The starting design was a helical minibinder of 79 residues, and modelling could not settle how it sat on its target, an SMI1/KNR4 family protein from Actinomycetes. All structures and effects described here are computed predictions, untested by experiment.

Target sequence: MVAGGEGAGESAGVGGPPRPVGELLEQDPRAAVELFAECELLRAEAAEAGVVLDDSPESLEALDQLLPRWRSDPELLDHLGNDAGFYLGTVVARTVPGAVWRLGGDGTPVVLLPSGRELAVVEDGLSWAESGAPELSQVYGEVSEG

Starting binder: SQMELFAAQTIAANAEASRWLLKRAPLLSPNQVEALKKVLAIIEENIPSVEEVPEDVKKLLPKIRKVIAEEDRKAAANR

Predicted starting complex, target first:
Amino acid sequence: MVAGGEGAGESAGVGGPPRPVGELLEQDPRAAVELFAECELLRAEAAEAGVVLDDSPESLEALDQLLPRWRSDPELLDHLGNDAGFYLGTVVARTVPGAVWRLGGDGTPVVLLPSGRELAVVEDGLSWAESGAPELSQVYGEVSEG
Amino acid sequence: SQMELFAAQTIAANAEASRWLLKRAPLLSPNQVEALKKVLAIIEENIPSVEEVPEDVKKLLPKIRKVIAEEDRKAAANR
């Protein structure tokens, strides 16, 4: 950004000038957590049912209990399963020390646990949406307990 | 660097969410309108990080903007 970068100096403590998100991810891995954590369709559908997704482990239990409400709409469930996987990863990355987002060997986002295990959260979310198992709260309990 | 692959996956995921939302456009709730706005912002922020934006994603963006503008107009008319 040759001539224009300096002119957008309104970035003092607030979002700042538009920049490619990829540059932020390279310099700050926490930005990846926030980008994938924006599971906006899931958040909206949970809010329709009166559930606020606050990135807490308790919200995973609430999602498990909401799932039956959505079973009559398989097209919605396909989207929600993907979002739920990303949301599970968000909760893990925020609450399990040392857990970070990574791209797995096939380019799929995973959460790398401090043990070195790659948690395949998208697979877990899709399976959860399809059959109810694994429960999101159960996966969290297993990886957070040590 | 895996940054381009990461951005491409982010665009793809948010495009799918927006397609679902656009299918429901006549009956979007306020929460769904807000989700659509956030999804658009995320897609637009990631476009500079990829070499190729799929043509169907390029055509999707004006449709999203049109629905958001219509929903904003409805909200202003109601209050």

Each mutant was made from the best binder so far, called the baseline, and compared with it. A mutation was carried forward only when its mutant became the new baseline.

For F6W, the predicted outcome was essentially no change in affinity. Enlarging this aromatic side chain in the binder's first helix left its placement just as uncertain, and the starting design remained the baseline.

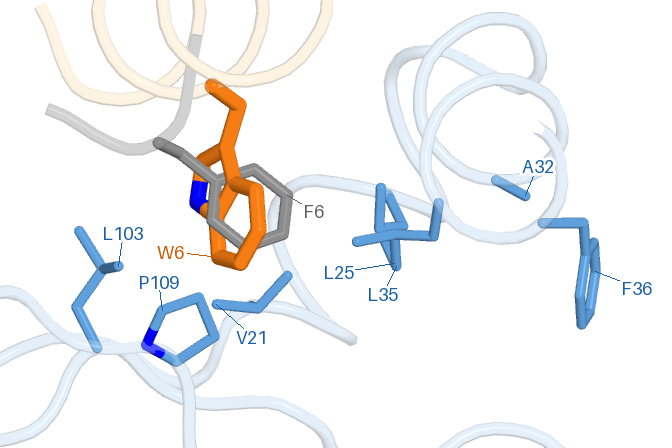
F6W, with the old side chain in gray, the new one in orange, and target residues including F36, L103 and P109 in blue. These views use one predicted model apiece and draw its polar contacts as dashes; the text goes by what most predictions agree on, which may be fewer bonds.

When A17Q was introduced, predicted binding was greatly improved. The binder now took up a well-defined position, with Q17 in its first helix lying against target L41 and H79 and hydrogen-bonding to target D83. Glutamine probably supplied both the reach and the polar tip that alanine lacked. This mutant became the baseline.

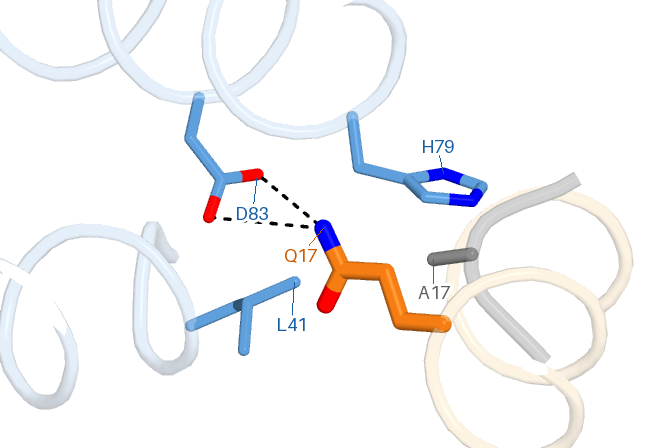
A17Q with target L41, H79 and D83.

With L5F, affinity was expected to fall sharply. Binder L5, in the first helix, had rested against D106 in a target loop, whereas the mutant could not be placed reliably. A rigid aromatic ring may have been too bulky beside that loop.

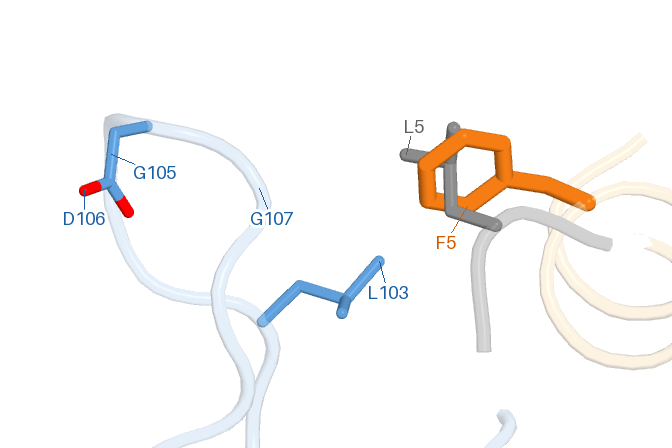
L5F beside target L103, G105, D106 and G107.

When F6E was made in the baseline, modelled binding declined steeply. Binder F6 had nestled among target V33, F36, L103 and P109, and with glutamate no dependable binding position emerged. Putting a charge into this hydrophobic patch was probably costly.

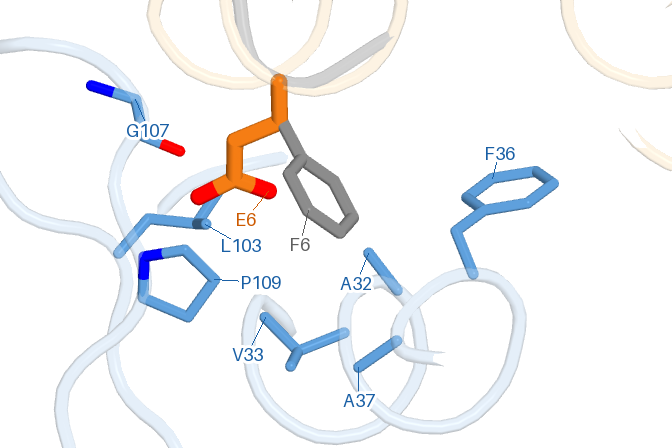
F6E laid onto the earlier design's pose, with target V33, F36, L103 and P109.

Compared with the baseline, K23Y ranked far lower for predicted binding. Binder K23, late in the first helix, had formed a salt bridge with target E75. Tyrosine carries no positive charge to pair with that glutamate, which may explain why the binder's placement became uncertain.

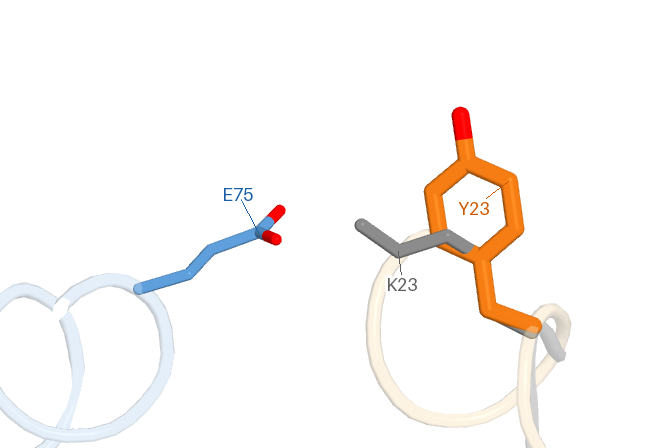
K23Y laid onto the earlier design's pose, with target E75.

For F6V, the prediction was a large loss of affinity. Where phenylalanine had covered the hydrophobic patch, valine only grazed target L103. The binder shifted, its Q2 losing contact with target G104 and G105, and its M3 with target L25. Being hydrophobic was apparently not enough when the side chain was this small.

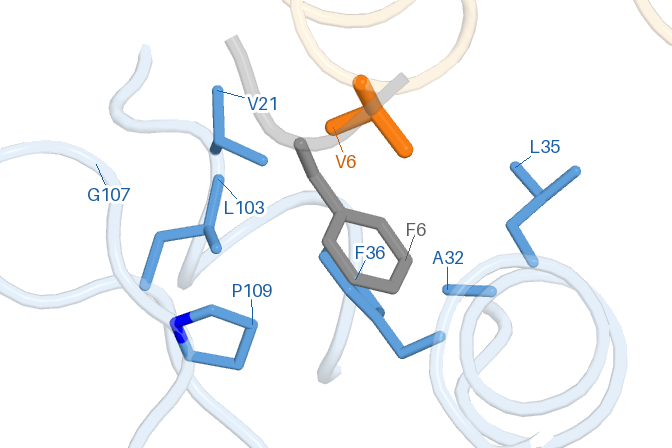
F6V with target V21, F36, L103 and P109.

When K38I was introduced, computed binding was severely weakened. Binder K38, in the second helix, had lain along target E40 and formed a salt bridge with it, while the mutant had no well-defined position. As at binder position 23, removing a lysine paired with a target glutamate seemed to be the problem.

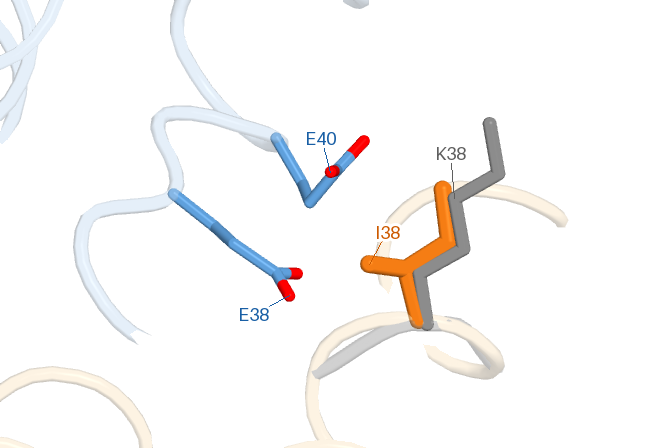
K38I laid onto the earlier design's pose, with target E38 and E40.

With L5I, affinity was expected to stay about the same. Isoleucine leaned on target G107 instead of D106, and binder Q9 lost its hydrogen bond to the target D106 backbone. An aliphatic side chain of the same size appeared to be tolerated, but the baseline kept leucine.

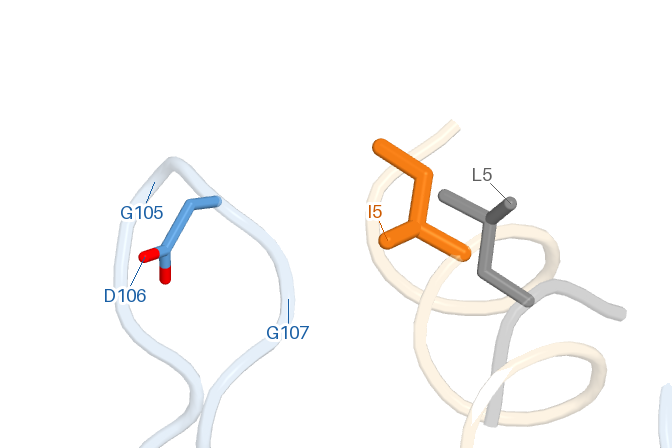
L5I beside target G105, D106 and G107.

When L5Y was made, predicted binding declined sharply. Leucine's contact with target D106 gave way to a complex with no reliable arrangement. Since both aromatic replacements fared badly and isoleucine did not, the likely issue was the size or shape of the ring.

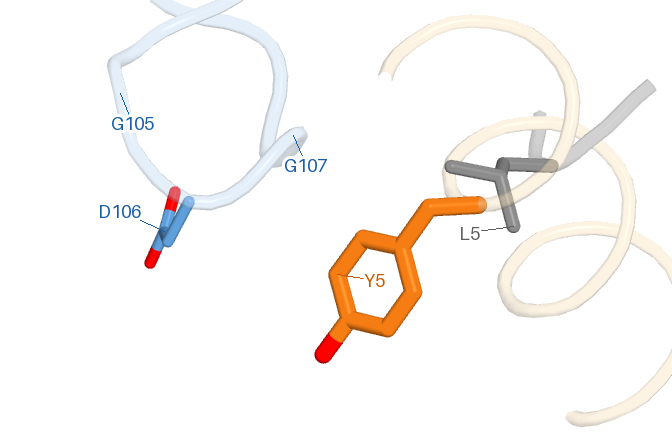
L5Y beside target G105, D106 and G107.

Set against the baseline, A13R ranked higher for predicted binding. Alanine, midway along the first helix, had scarcely reached target N82. Arginine formed salt bridges with target E38 and D83 and packed against target N82 and F86, although the binder shifted and its F6 lost contact with target V33. A long, positive side chain plausibly suited these acidic surroundings, and A13R joined A17Q in the baseline.

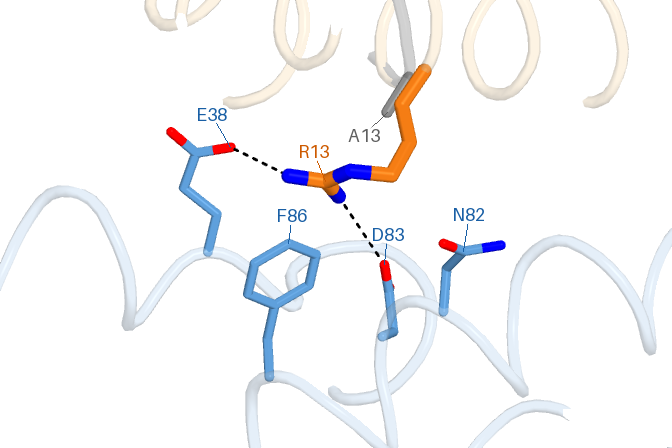
A13R with target E38, N82, D83 and F86.

For V39K, the predicted outcome was a large gain of affinity. Valine, in the second helix, had only brushed target E40, whereas lysine formed a salt bridge with target E38 and lay against target L41. Lysine probably fitted because it combines a charged tip with a nonpolar stem.

Elsewhere, binder M3 reached target P29, binder F6 regained target V33, and binder R13 hydrogen-bonded to the target F36 backbone. Packing was lost between binder Q2 and target G104, and between binder A35 and target E40. V39K was carried forward.

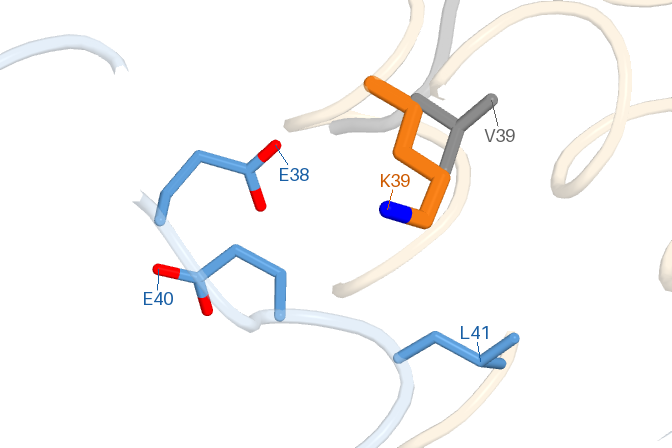
V39K with target E38, E40 and L41.

When K39L was introduced into this new baseline, modelled binding was weakened. Like valine before it, leucine made only a glancing contact with target E40. The lysine's contacts disappeared, as did binder R13's links to target F36 and E38. This suggested that the position needed charge and reach more than hydrophobic bulk.

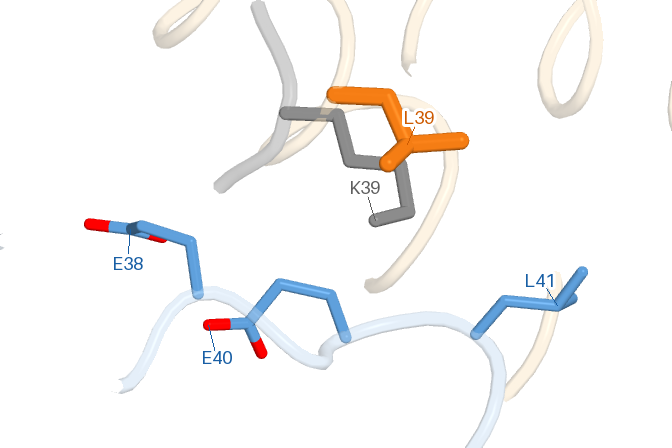
K39L with target E38, E40 and L41.

With F6I, affinity was expected to decrease. Isoleucine kept contact with target F36 and L103 and added V21, but gave up V33, G107 and P109, while nearby binder residues rearranged their contacts. A branched side chain seemed only a partial substitute for phenylalanine's broad, flat ring.

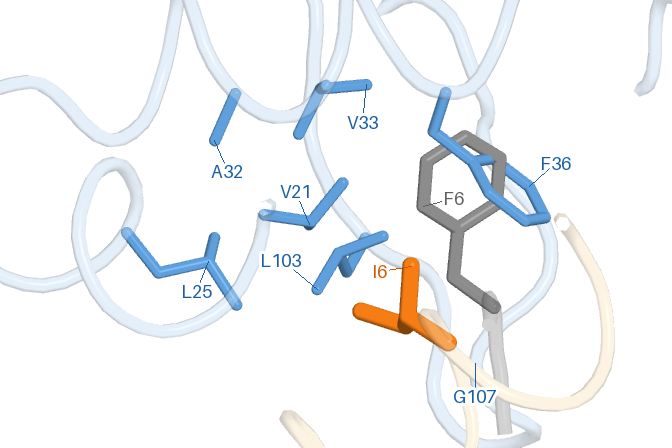
F6I with target V21, V33, F36 and L103.

When Q9Y was made in the first helix, computed binding declined. Glutamine had hydrogen-bonded to the target D106 backbone, whereas tyrosine bonded to target N82 and rested on target F86. Binder Q2 and R13 gained polar contacts, but binder M3 lost target L25 and P29. The new interactions may not have repaid the lost loop bond and packing.

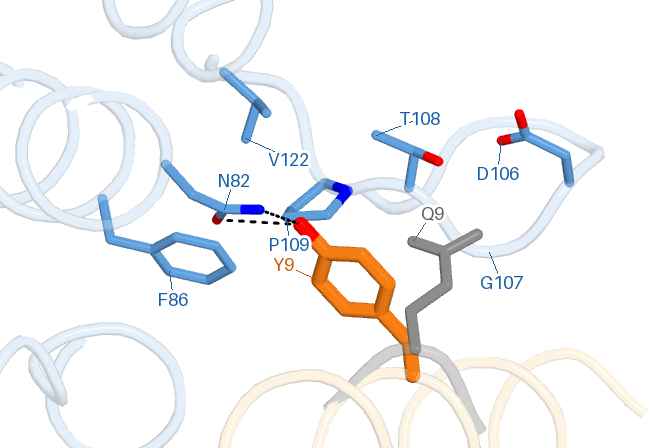
Q9Y with target N82, F86 and D106.

Benchmarked against the baseline, E16D ranked about equally for predicted binding. Both acidic side chains at this first-helix position merely skimmed target H79, so shortening probably had little to disturb. The baseline kept glutamate.

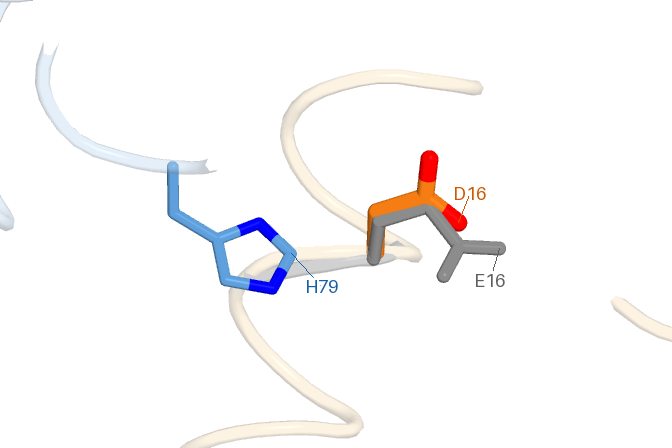
E16D beside target H79.

For L21V, the prediction was a large loss of affinity. Binder L21, in the first helix, had pressed against target L41, which the shorter valine hardly reached. Contacts also changed as far away as binder Q2, M3 and F6, suggesting that leucine helped to seat the whole helix.

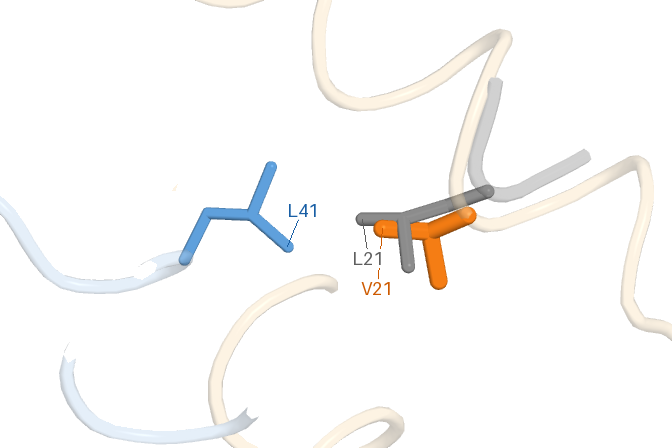
L21V beside target L41.

When Q9R was introduced, predicted binding was left essentially unchanged. Arginine preserved the hydrogen bond to the target D106 backbone and added a salt bridge with that residue. Binder F6 and R13 also gained contacts, while binder M3 lost target L103. The contacts did not explain why these additions brought no benefit, and the baseline kept glutamine.

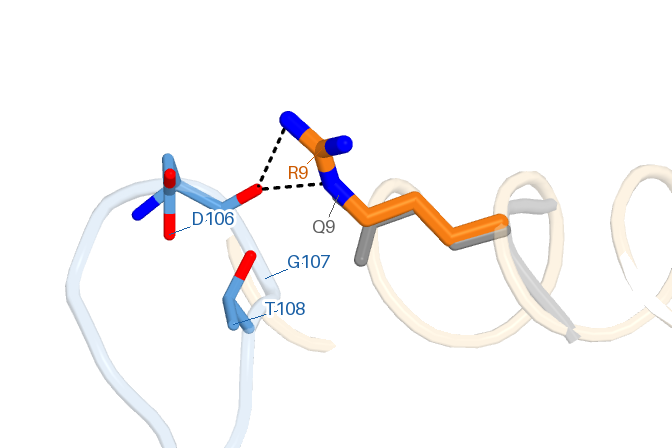
Q9R with target D106, G107 and T108.

The best design overall was A13R+A17Q+V39K, which ranked far above the start for predicted binding and had a confidently modelled interface.

Final binder: SQMELFAAQTIARNAEQSRWLLKRAPLLSPNQVEALKKKLAIIEENIPSVEEVPEDVKKLLPKIRKVIAEEDRKAAANR

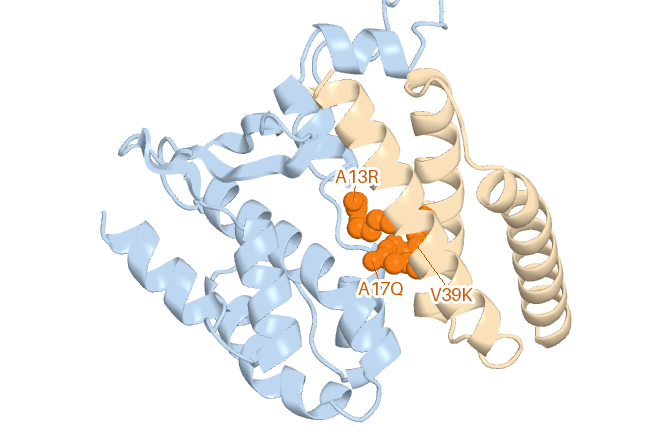
The whole final complex, with the target in pale blue, the binder in pale orange, and the side chains changed by A13R+A17Q+V39K as orange spheres.

Taken together, the predictions favored long polar or positive side chains facing the target's acidic residues. On the binder, that meant glutamine at 17 for target D83, arginine at 13 and lysine at 39 for target E38, and lysines at 23 and 38 for target E75 and E40, respectively. They also favored well-fitted hydrophobic side chains: phenylalanine at binder position 6 for the patch around target F36 and L103, leucine at 21 for target L41, and leucine or isoleucine at 5 beside the target D106 loop. Binder position 9 accepted glutamine or arginine, both of which bonded to that loop's backbone, and position 16 accepted either acidic residue. Binder W20, I42 and E45 also lay against the target, though no mutant probed their importance.

The changes to avoid, according to these predictions, were aromatic rings at binder position 5, tyrosine at 9, smaller or charged side chains at 6, a shorter one at 21, and uncharged replacements for the interface lysines.